# Substitutions in a minibinder against a Chryseobacterium HEPN protein

The target is a HEPN domain-containing protein from Chryseobacterium.

Target sequence: MANSLDHAKHNHTLCKNLRDGNIFYDWCVTTAFYSALHYVNLKILPCKISQDTITNIKEAQQKLNSPTLHDTRLKLVKLQCDTIAKQYRWLKDHAHNARYVTYKIPVGNADKAIDFLNKIAKYCTTK

Starting binder: MSKKEELDEAWENLLEADRKAKPIVSKELAQANGEESEIEAVQAMEEVYRAGKAYKAALRRYLQ

Predicted structure:
């Protein structure tokens, strides 16, 4: 199983490639979210909830009684990575919107997604 | 095949790649079912990228 950093970097590269193509800004936002998801895993897992060490998001979901895996991860980001929590939330919300709306995503949203991804990547990969 | 026909075909291939990828990725975003389903979503987005690259190349040839 490839580690979370490898998945984060793979999606980061794909996001940048999609942006450089100037073709699908909605896919830029979605790939940025997938990349950010894997970056934050480096900081939020493993974690301790009460006396239990939680090593995966499904266990965290059960312990937090959270409705979805994505909501669970956002909760952990807010608790453990507050500095980038708003950027992560923005990416999460706009990745879903990009998939369910039929309007064209503006380039400004793609550029904002990349900016937020870069901030999250820096936070998650440096001390 | 003429440059216009190549461009039109590349455009249709791009639209098809996009159409195919949307339900796959939407399902993964809703479920987050694990590495295997995420791999399928990433591969679908990679196909969109490849089709977009081919479209840009065909457009460049048509406009030269």
């Amino acid at each position: 199983m490839a580690n979370s950093l490898d998945h984060a970097k793979h999606n980061h590269t794909l996001c940048k490639n999609l942006r450089d193509g100037n073709i699908f800004y909605d896919w830029c936002v979605t790939t940025a979210f997938y990349s950010a998801l894997h970056y934050v895993n480096l900081k939020i897992l493993p974690c301790k909830i009460s006396q239990d060490t939680i090593t995966n998001i499904k266990e965290a979901q059960q312990k937090l009684n959270s409705p979805t895996l994505h909501d669970t991860r956002l909760k952990l980001v807010k608790l453990q990575c507050d500095t980038i929590a708003k950027q992560y939330r923005w990416l999460k919300d706009h990745a879903h919107n990009a998939r369910y709306v039929t309007y064209k995503i503006p380039v400004g949203n793609a550029d904002k997604a990349i900016d937020f991804l870069n901030k999250i990547a820096k936070y998650c990969t440096t001390k | 095949m003429s440059k216009k026909e190549e461009l039109d075909e590349a455009w249709e291939n791009l639209l098809e790649a996009d159409r195919k990828a949307k339900p796959i990725v939407s399902k993964e975003l809703a479920q987050a079912n694990g590495e295997e389903s995420e791999i399928e979503a990433v591969q679908a987005m990679e196909e969109v990228y490849r089709a977009g690259k081919a479209y840009k190349a065909a457009l460049r040839r048509y406009l030269q």

All structures and changes in binding described here are computed predictions, not measurements.

## 1. Glu28 and Tyr49

Changing the binder's glutamate 28 to glutamine and tyrosine 49 to leucine is predicted to impair binding. On helix 1, residue 28 loosens its contact with target Tyr34. On helix 2, the tyrosine lay across target Leu14, Asn17 and Leu18, whereas the smaller leucine reaches only Leu14. Either loss could matter.

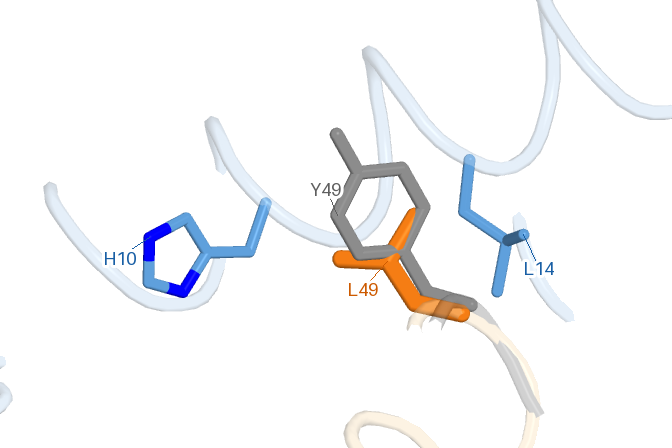
Tyrosine 49 to leucine near target His10 and Leu14, with the old side chain gray, the new one orange and target residues blue. These views use one predicted model apiece and draw its polar contacts as dashes; the text counts only contacts that most of the models share.

## 2. Pro23 and Ala32

With proline 23 to alanine and alanine 32 to glycine, the modelled interaction gets stronger. Residue 23 has no steady target contact either way, but removing proline may steady helix 1. In the loop, glycine only grazes target Leu69 and His70, where alanine rested against His70. Both substitutions enter the parent sequence.

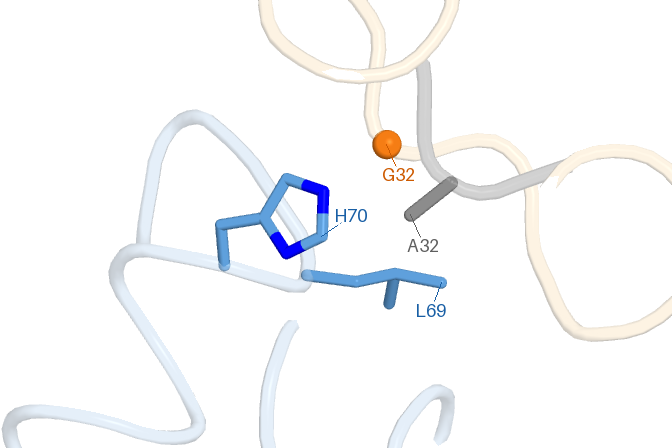
Alanine 32 to glycine beside target Leu69 and His70.

## 3. Leu29

Leucine 29 to phenylalanine leaves predicted binding about the same. The ring, on helix 1, keeps target Phe33 and trades Arg99 for His70, Ala95 and His96. This patch seems to accept either hydrophobic side chain, and leucine stays.

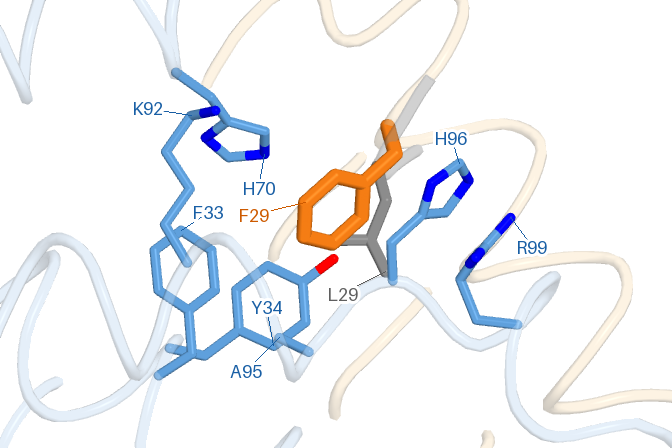
Leucine 29 to phenylalanine among target residues including Phe33, His70, Ala95 and His96.

## 4. Glu28 and Glu38

A variant with glutamate 28 to histidine and glutamate 38 to isoleucine is predicted to bind far worse. In the parent, Glu28 hydrogen-bonds to target Tyr34 and His70, which histidine merely brushes. On helix 2, isoleucine adds packing against target Tyr34 but gives up a salt bridge to Arg73.

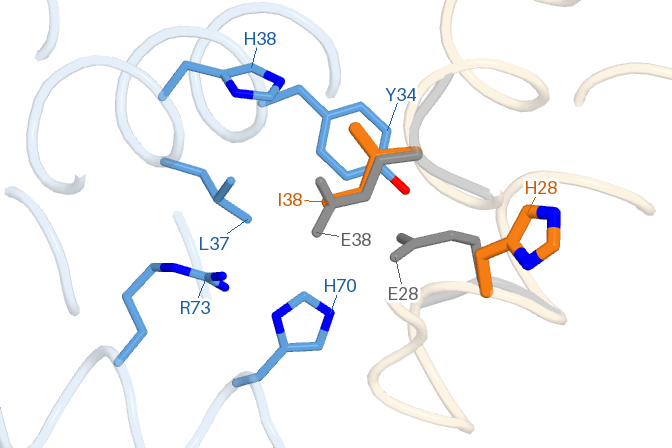
Glutamate 38 to isoleucine and glutamate 28 to histidine around target Tyr34, His70 and Arg73.

## 5. Ala21

Alanine 21 to proline greatly weakens the modelled interaction. Both residues sit against target Trp27, so that contact does not explain it. Proline lacks a backbone amide hydrogen and probably distorts helix 1.

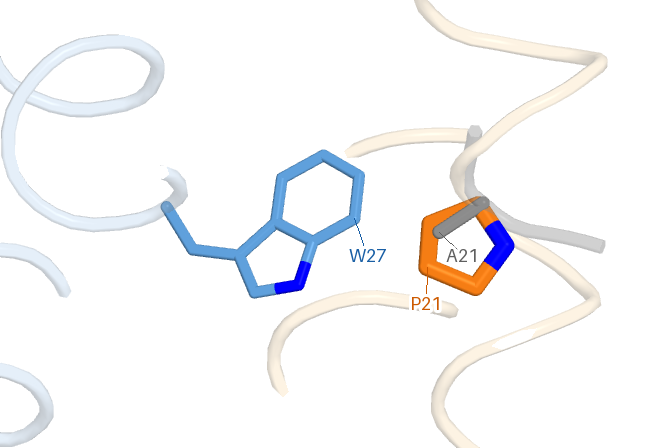
Alanine 21 to proline next to target Trp27.

## 6. Glu28 and Ile39

Glutamate 28 to alanine with isoleucine 39 to proline is predicted to impair binding severely. Alanine cannot hydrogen-bond to target Tyr34 or His70. Proline loses the isoleucine's contact with target His7 and may also disturb helix 2.

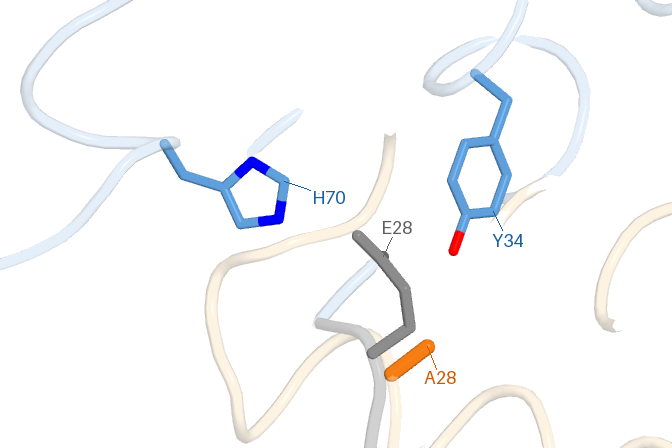
Glutamate 28 to alanine near target Tyr34 and His70.

## 7. Val48 and Tyr49

Predicted binding falls sharply with valine 48 to leucine and tyrosine 49 to arginine, both on helix 2. Leucine keeps target Phe24 and adds Trp27, while arginine covers the same target Leu14, Asn17 and Leu18 as tyrosine. The contacts offer no clear explanation, though a charge may sit poorly against leucines.

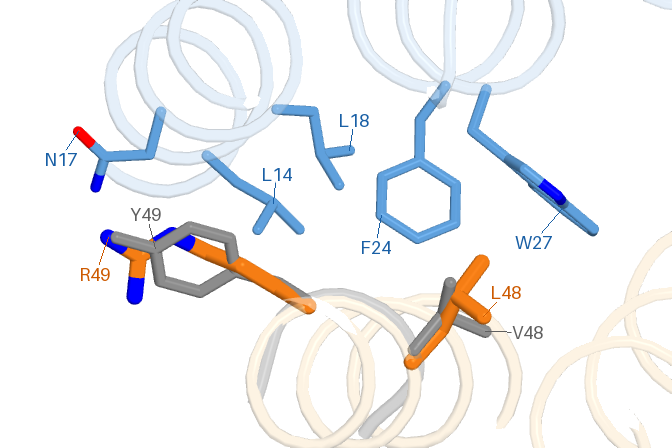
Tyrosine 49 to arginine and valine 48 to leucine beside target Leu14, Asn17, Leu18, Phe24 and Trp27.

## 8. Gly52

Glycine 52 to glutamine is predicted to improve binding. Glycine made no steady contact, but glutamine reaches from helix 2 to target Gly21 and Ile23, and binder Tyr55 now meets Ile23 too. Filling this gap with a better helix former plausibly explains the gain. Gln52 joins the parent sequence.

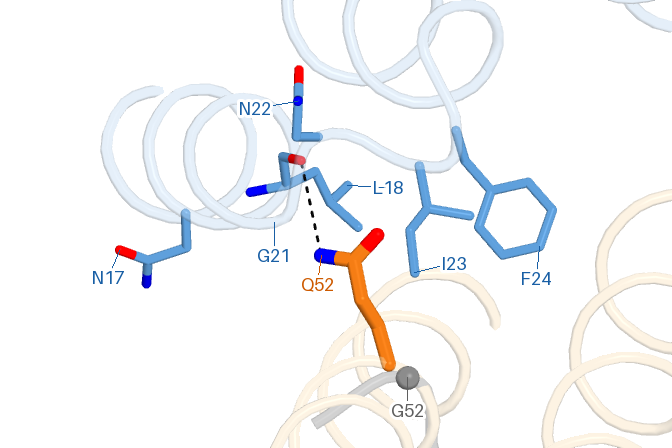
Glycine 52 to glutamine near target Asn17, Gly21 and Ile23.

## 9. Lys22 and Glu35

The modelled interaction gets weaker with lysine 22 to isoleucine and glutamate 35 to arginine. Residue 22, on helix 1, still touches target Trp27, and residue 35, on helix 2, still hydrogen-bonds to target His7. These unchanged contacts leave the decline unexplained.

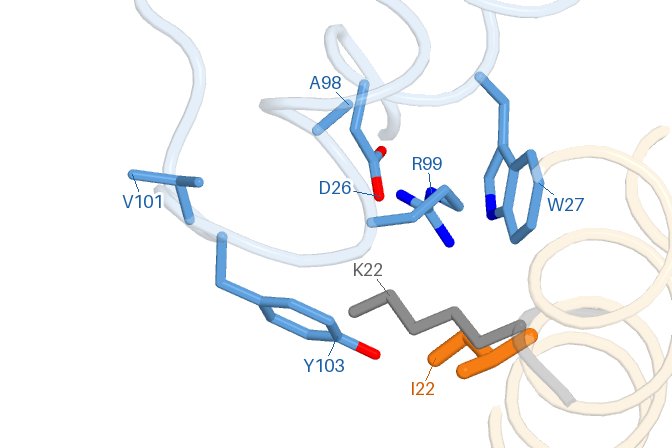
Lysine 22 to isoleucine near target Asp26, Trp27 and Arg99.

## 10. Glu38 and Lys56

Changing glutamate 38 to lysine and lysine 56 to arginine is predicted to make binding much worse. On helix 2, arginine preserves the hydrogen bond to the backbone of target Gly21. Glu38 only skims the target in this parent, and Lys38 finds no steady contact, perhaps repelled by target Arg73. Binder Glu28 also loses its bond to target His70.

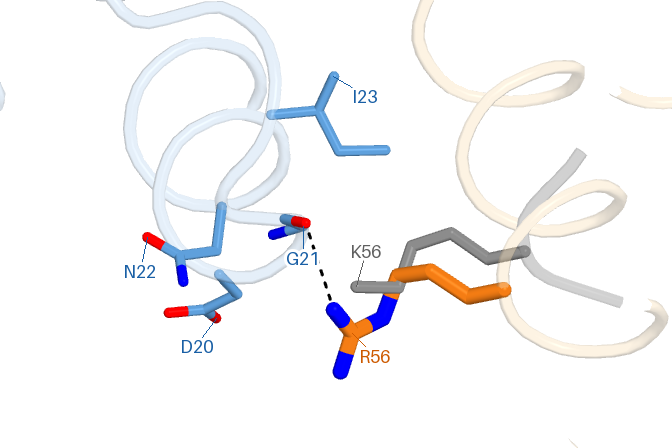
Lysine 56 to arginine beside target Gly21 and Ile23.

## 11. Ala30 and Gln52

Alanine 30 to leucine plus glutamine 52 to arginine gives a far weaker modelled interaction. Residue 30, on helix 1, remains at the fringe of the interface. Arginine gains hydrogen bonds to the target backbone at Asn17, Leu18 and Ile23, while binder Leu29 and Tyr55 lose target Tyr34 and Ile23, respectively. Extra hydrogen bonds do not guarantee a better design.

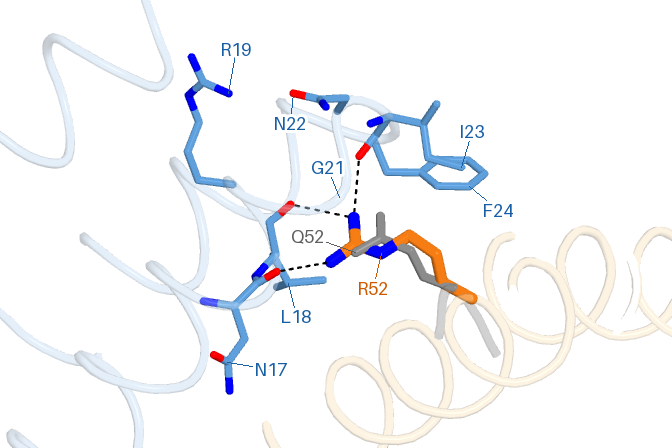
Glutamine 52 to arginine near target Asn17, Leu18 and Ile23.

## 12. Glu28 and Ala41

With glutamate 28 to lysine and alanine 41 to proline, the design is predicted to bind much worse. Lysine forfeits the hydrogen bonds to target Tyr34 and His70. Proline scarcely reaches Tyr34, where alanine sat snugly, and may bend helix 2.

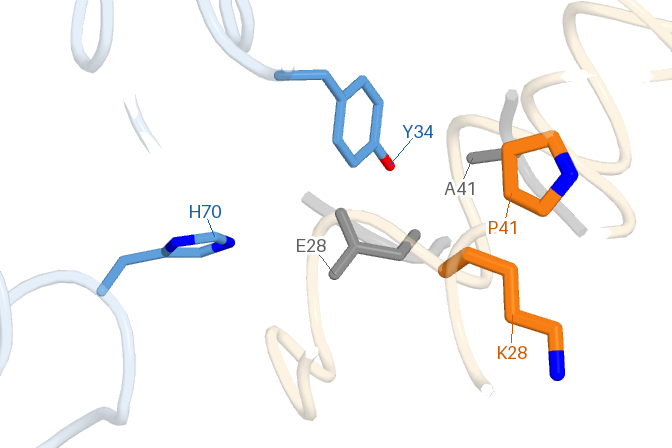
Glutamate 28 to lysine and alanine 41 to proline near target Tyr34 and His70.

## 13. Trp11 and Glu38

Tryptophan 11 to methionine together with glutamate 38 to methionine is predicted to strengthen binding. Residue 11, on helix 1, has no steady target contact in either form. Met38 settles against target Tyr34 and Leu37, which a flexible, nonpolar chain may suit, and binder Gln52 gains a hydrogen bond to the backbone of target Asn17. Both methionines are carried forward, though their separate effects are unknown.

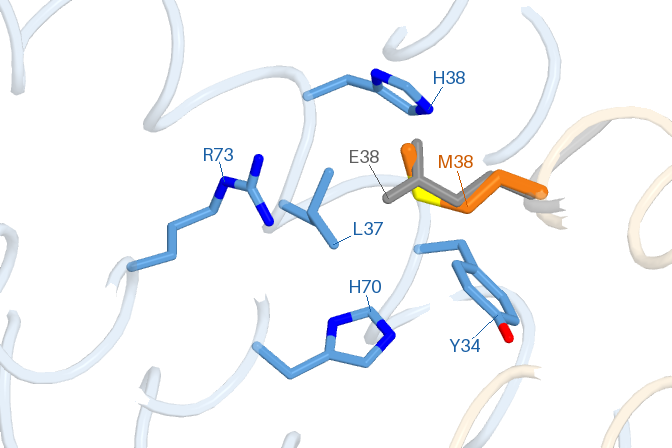
Glutamate 38 to methionine beside target Tyr34 and Leu37.

## 14. Val25 and Met38

The modelled interaction weakens greatly with valine 25 to methionine and methionine 38 to serine. On helix 1, Met25 extends beyond target Trp27 to Tyr34 and Arg99, while the short serine loses target Tyr34 and Leu37. The binder shifts, and its Glu28 loses its hydrogen bonds. Crowding at 25 or a gap at 38 could be responsible.

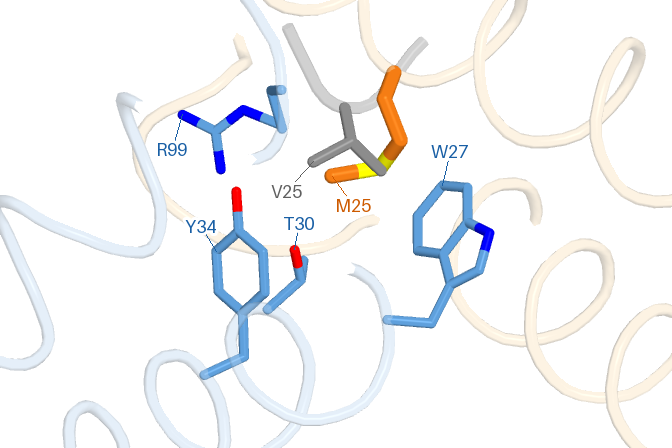
Valine 25 to methionine among target Trp27, Thr30, Tyr34 and Arg99.

## 15. Leu14 and Tyr49

Changing binder leucine 14 to phenylalanine and tyrosine 49 to tryptophan is predicted to impair binding. Phe14, on helix 1, still meets target Phe24, and Trp49 keeps the tyrosine's partners. Binder Gln52 loses its bond to target Asn17, so the larger rings may disturb their surroundings.

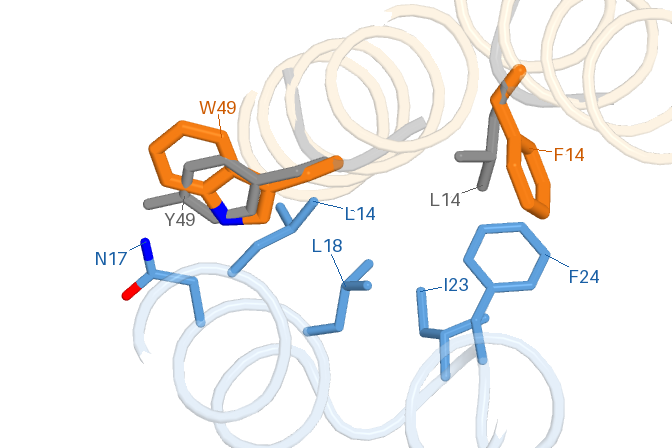
Tyrosine 49 to tryptophan and binder leucine 14 to phenylalanine beside target Leu14, Asn17, Leu18 and Phe24.

## 16. Glu28 and Met38

Glutamate 28 to phenylalanine with methionine 38 to tryptophan is predicted to bind far worse. Phenylalanine finds no steady contact where glutamate bonded to target Tyr34 and His70. Tryptophan keeps target Tyr34 but swaps Leu37 for His38.

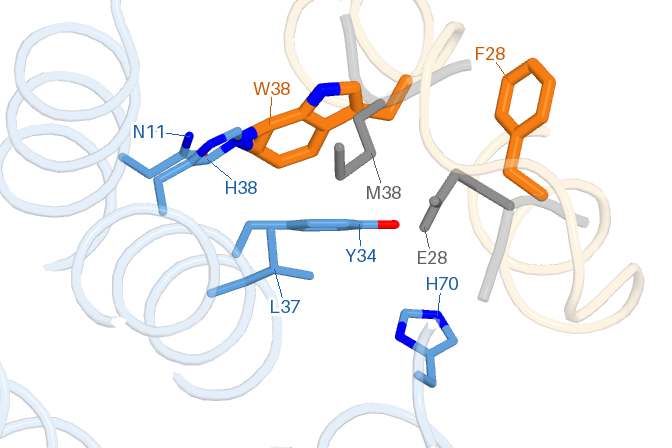
Methionine 38 to tryptophan and glutamate 28 to phenylalanine around target Tyr34, Leu37, His38 and His70.

## 17. Asp18 and Val42

Predicted binding declines with aspartate 18 to serine and valine 42 to tyrosine. On helix 1, serine keeps the hydrogen bond to target Trp27 and removes a like charge near target Asp26. On helix 2, tyrosine reaches target Asn11, Tyr34 and His38, improving on valine's glancing contacts. Those apparent gains may be outweighed as binder Leu29 loses target His96 and Gln52 loses Ile23.

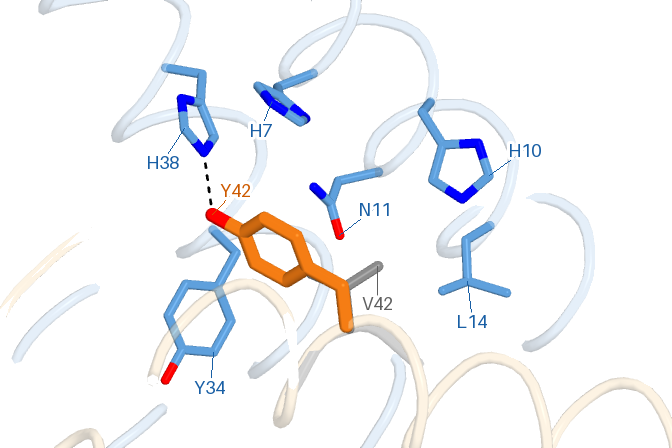
Valine 42 to tyrosine near target Asn11, Tyr34 and His38.

## 18. Glu35 and Met45

Glutamate 35 to leucine and methionine 45 to glutamate make the modelled interaction much weaker. Residue 35 loses only a faint contact with target His7. Met45 reached from helix 2 to target Trp27, Thr30, Thr31 and Tyr34, and glutamate holds none of them. The cost of burying a charge there is the likelier cause.

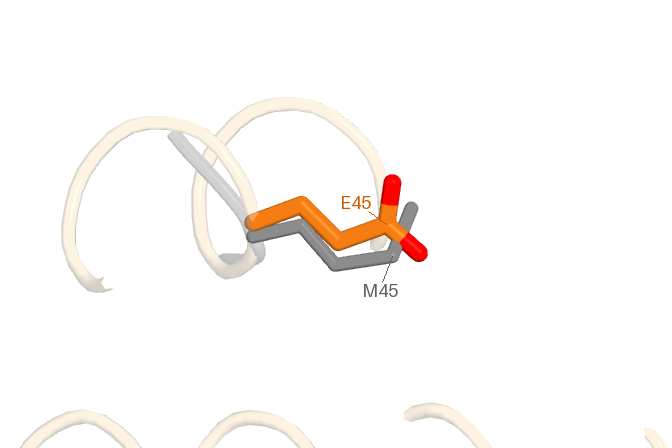
Methionine 45 to glutamate, with no target residue close enough to be drawn.

## 19. Met45 and Gln52

Methionine 45 to phenylalanine with glutamine 52 to aspartate is predicted to impair binding greatly, and the binder's placement becomes too uncertain to assign contacts. A rigid ring may not fit the methionine's site, or a short, charged aspartate may sit badly near the target's backbone carbonyls.

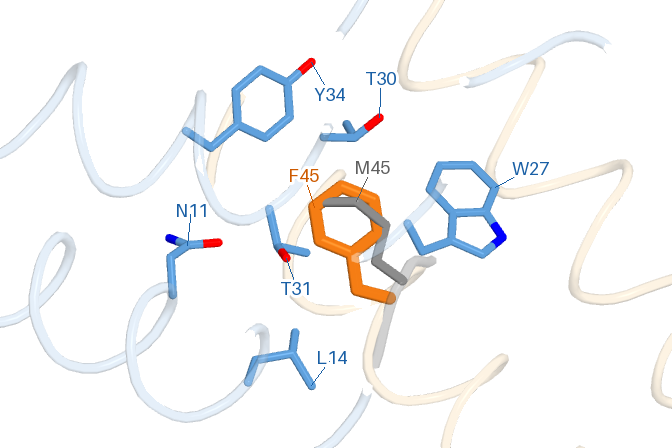
Methionine 45 to phenylalanine with target residues including Trp27, Thr30, Thr31 and Tyr34.

## The resulting design

The best design is variant 13, which differs from the start at Met11, Ala23, Gly32, Met38 and Gln52. It is predicted to bind far better than the starting binder, with a confidently modelled interface.

Final binder: MSKKEELDEAMENLLEADRKAKAIVSKELAQGNGEESMIEAVQAMEEVYRAQKAYKAALRRYLQ

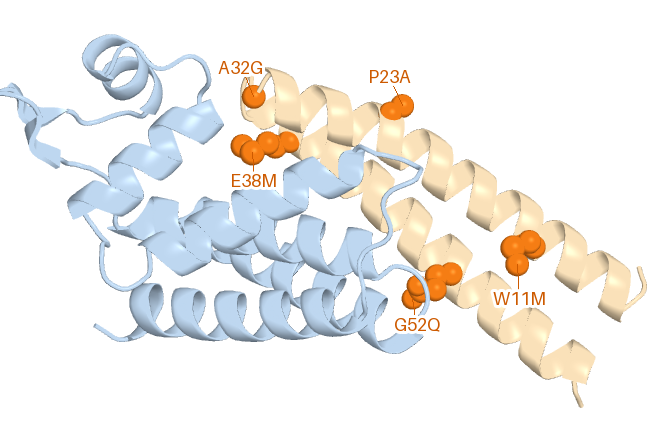
The final complex, with the target pale blue, the binder pale orange and changed side chains as orange spheres.

## What this target wants

The predictions favor two intact helices covering the target's aromatic residues. On helix 1, binder Leu14 and Asp18 meet target Phe24, while Asp18, Ala21, Lys22 and Val25 line Trp27. Position 28 appears to need glutamate, bonding to target Tyr34 and His70: every replacement fares worse, though always alongside another substitution. Position 29 accepts leucine or phenylalanine against target Phe33.

On helix 2, the favored residues are flexible, nonpolar methionines at 38 and 45, flanking target Tyr34, and tyrosine at 49 over target Leu14 and Leu18. Neutral, polar glutamine at 52 fills the space by target Gly21 and Ile23, the one gain traced to a single substitution.

The predictions argue against prolines within the helices and, less certainly because those substitutions came in pairs, against charges at 45, 49 or 52 and bulk added merely to touch more of the target.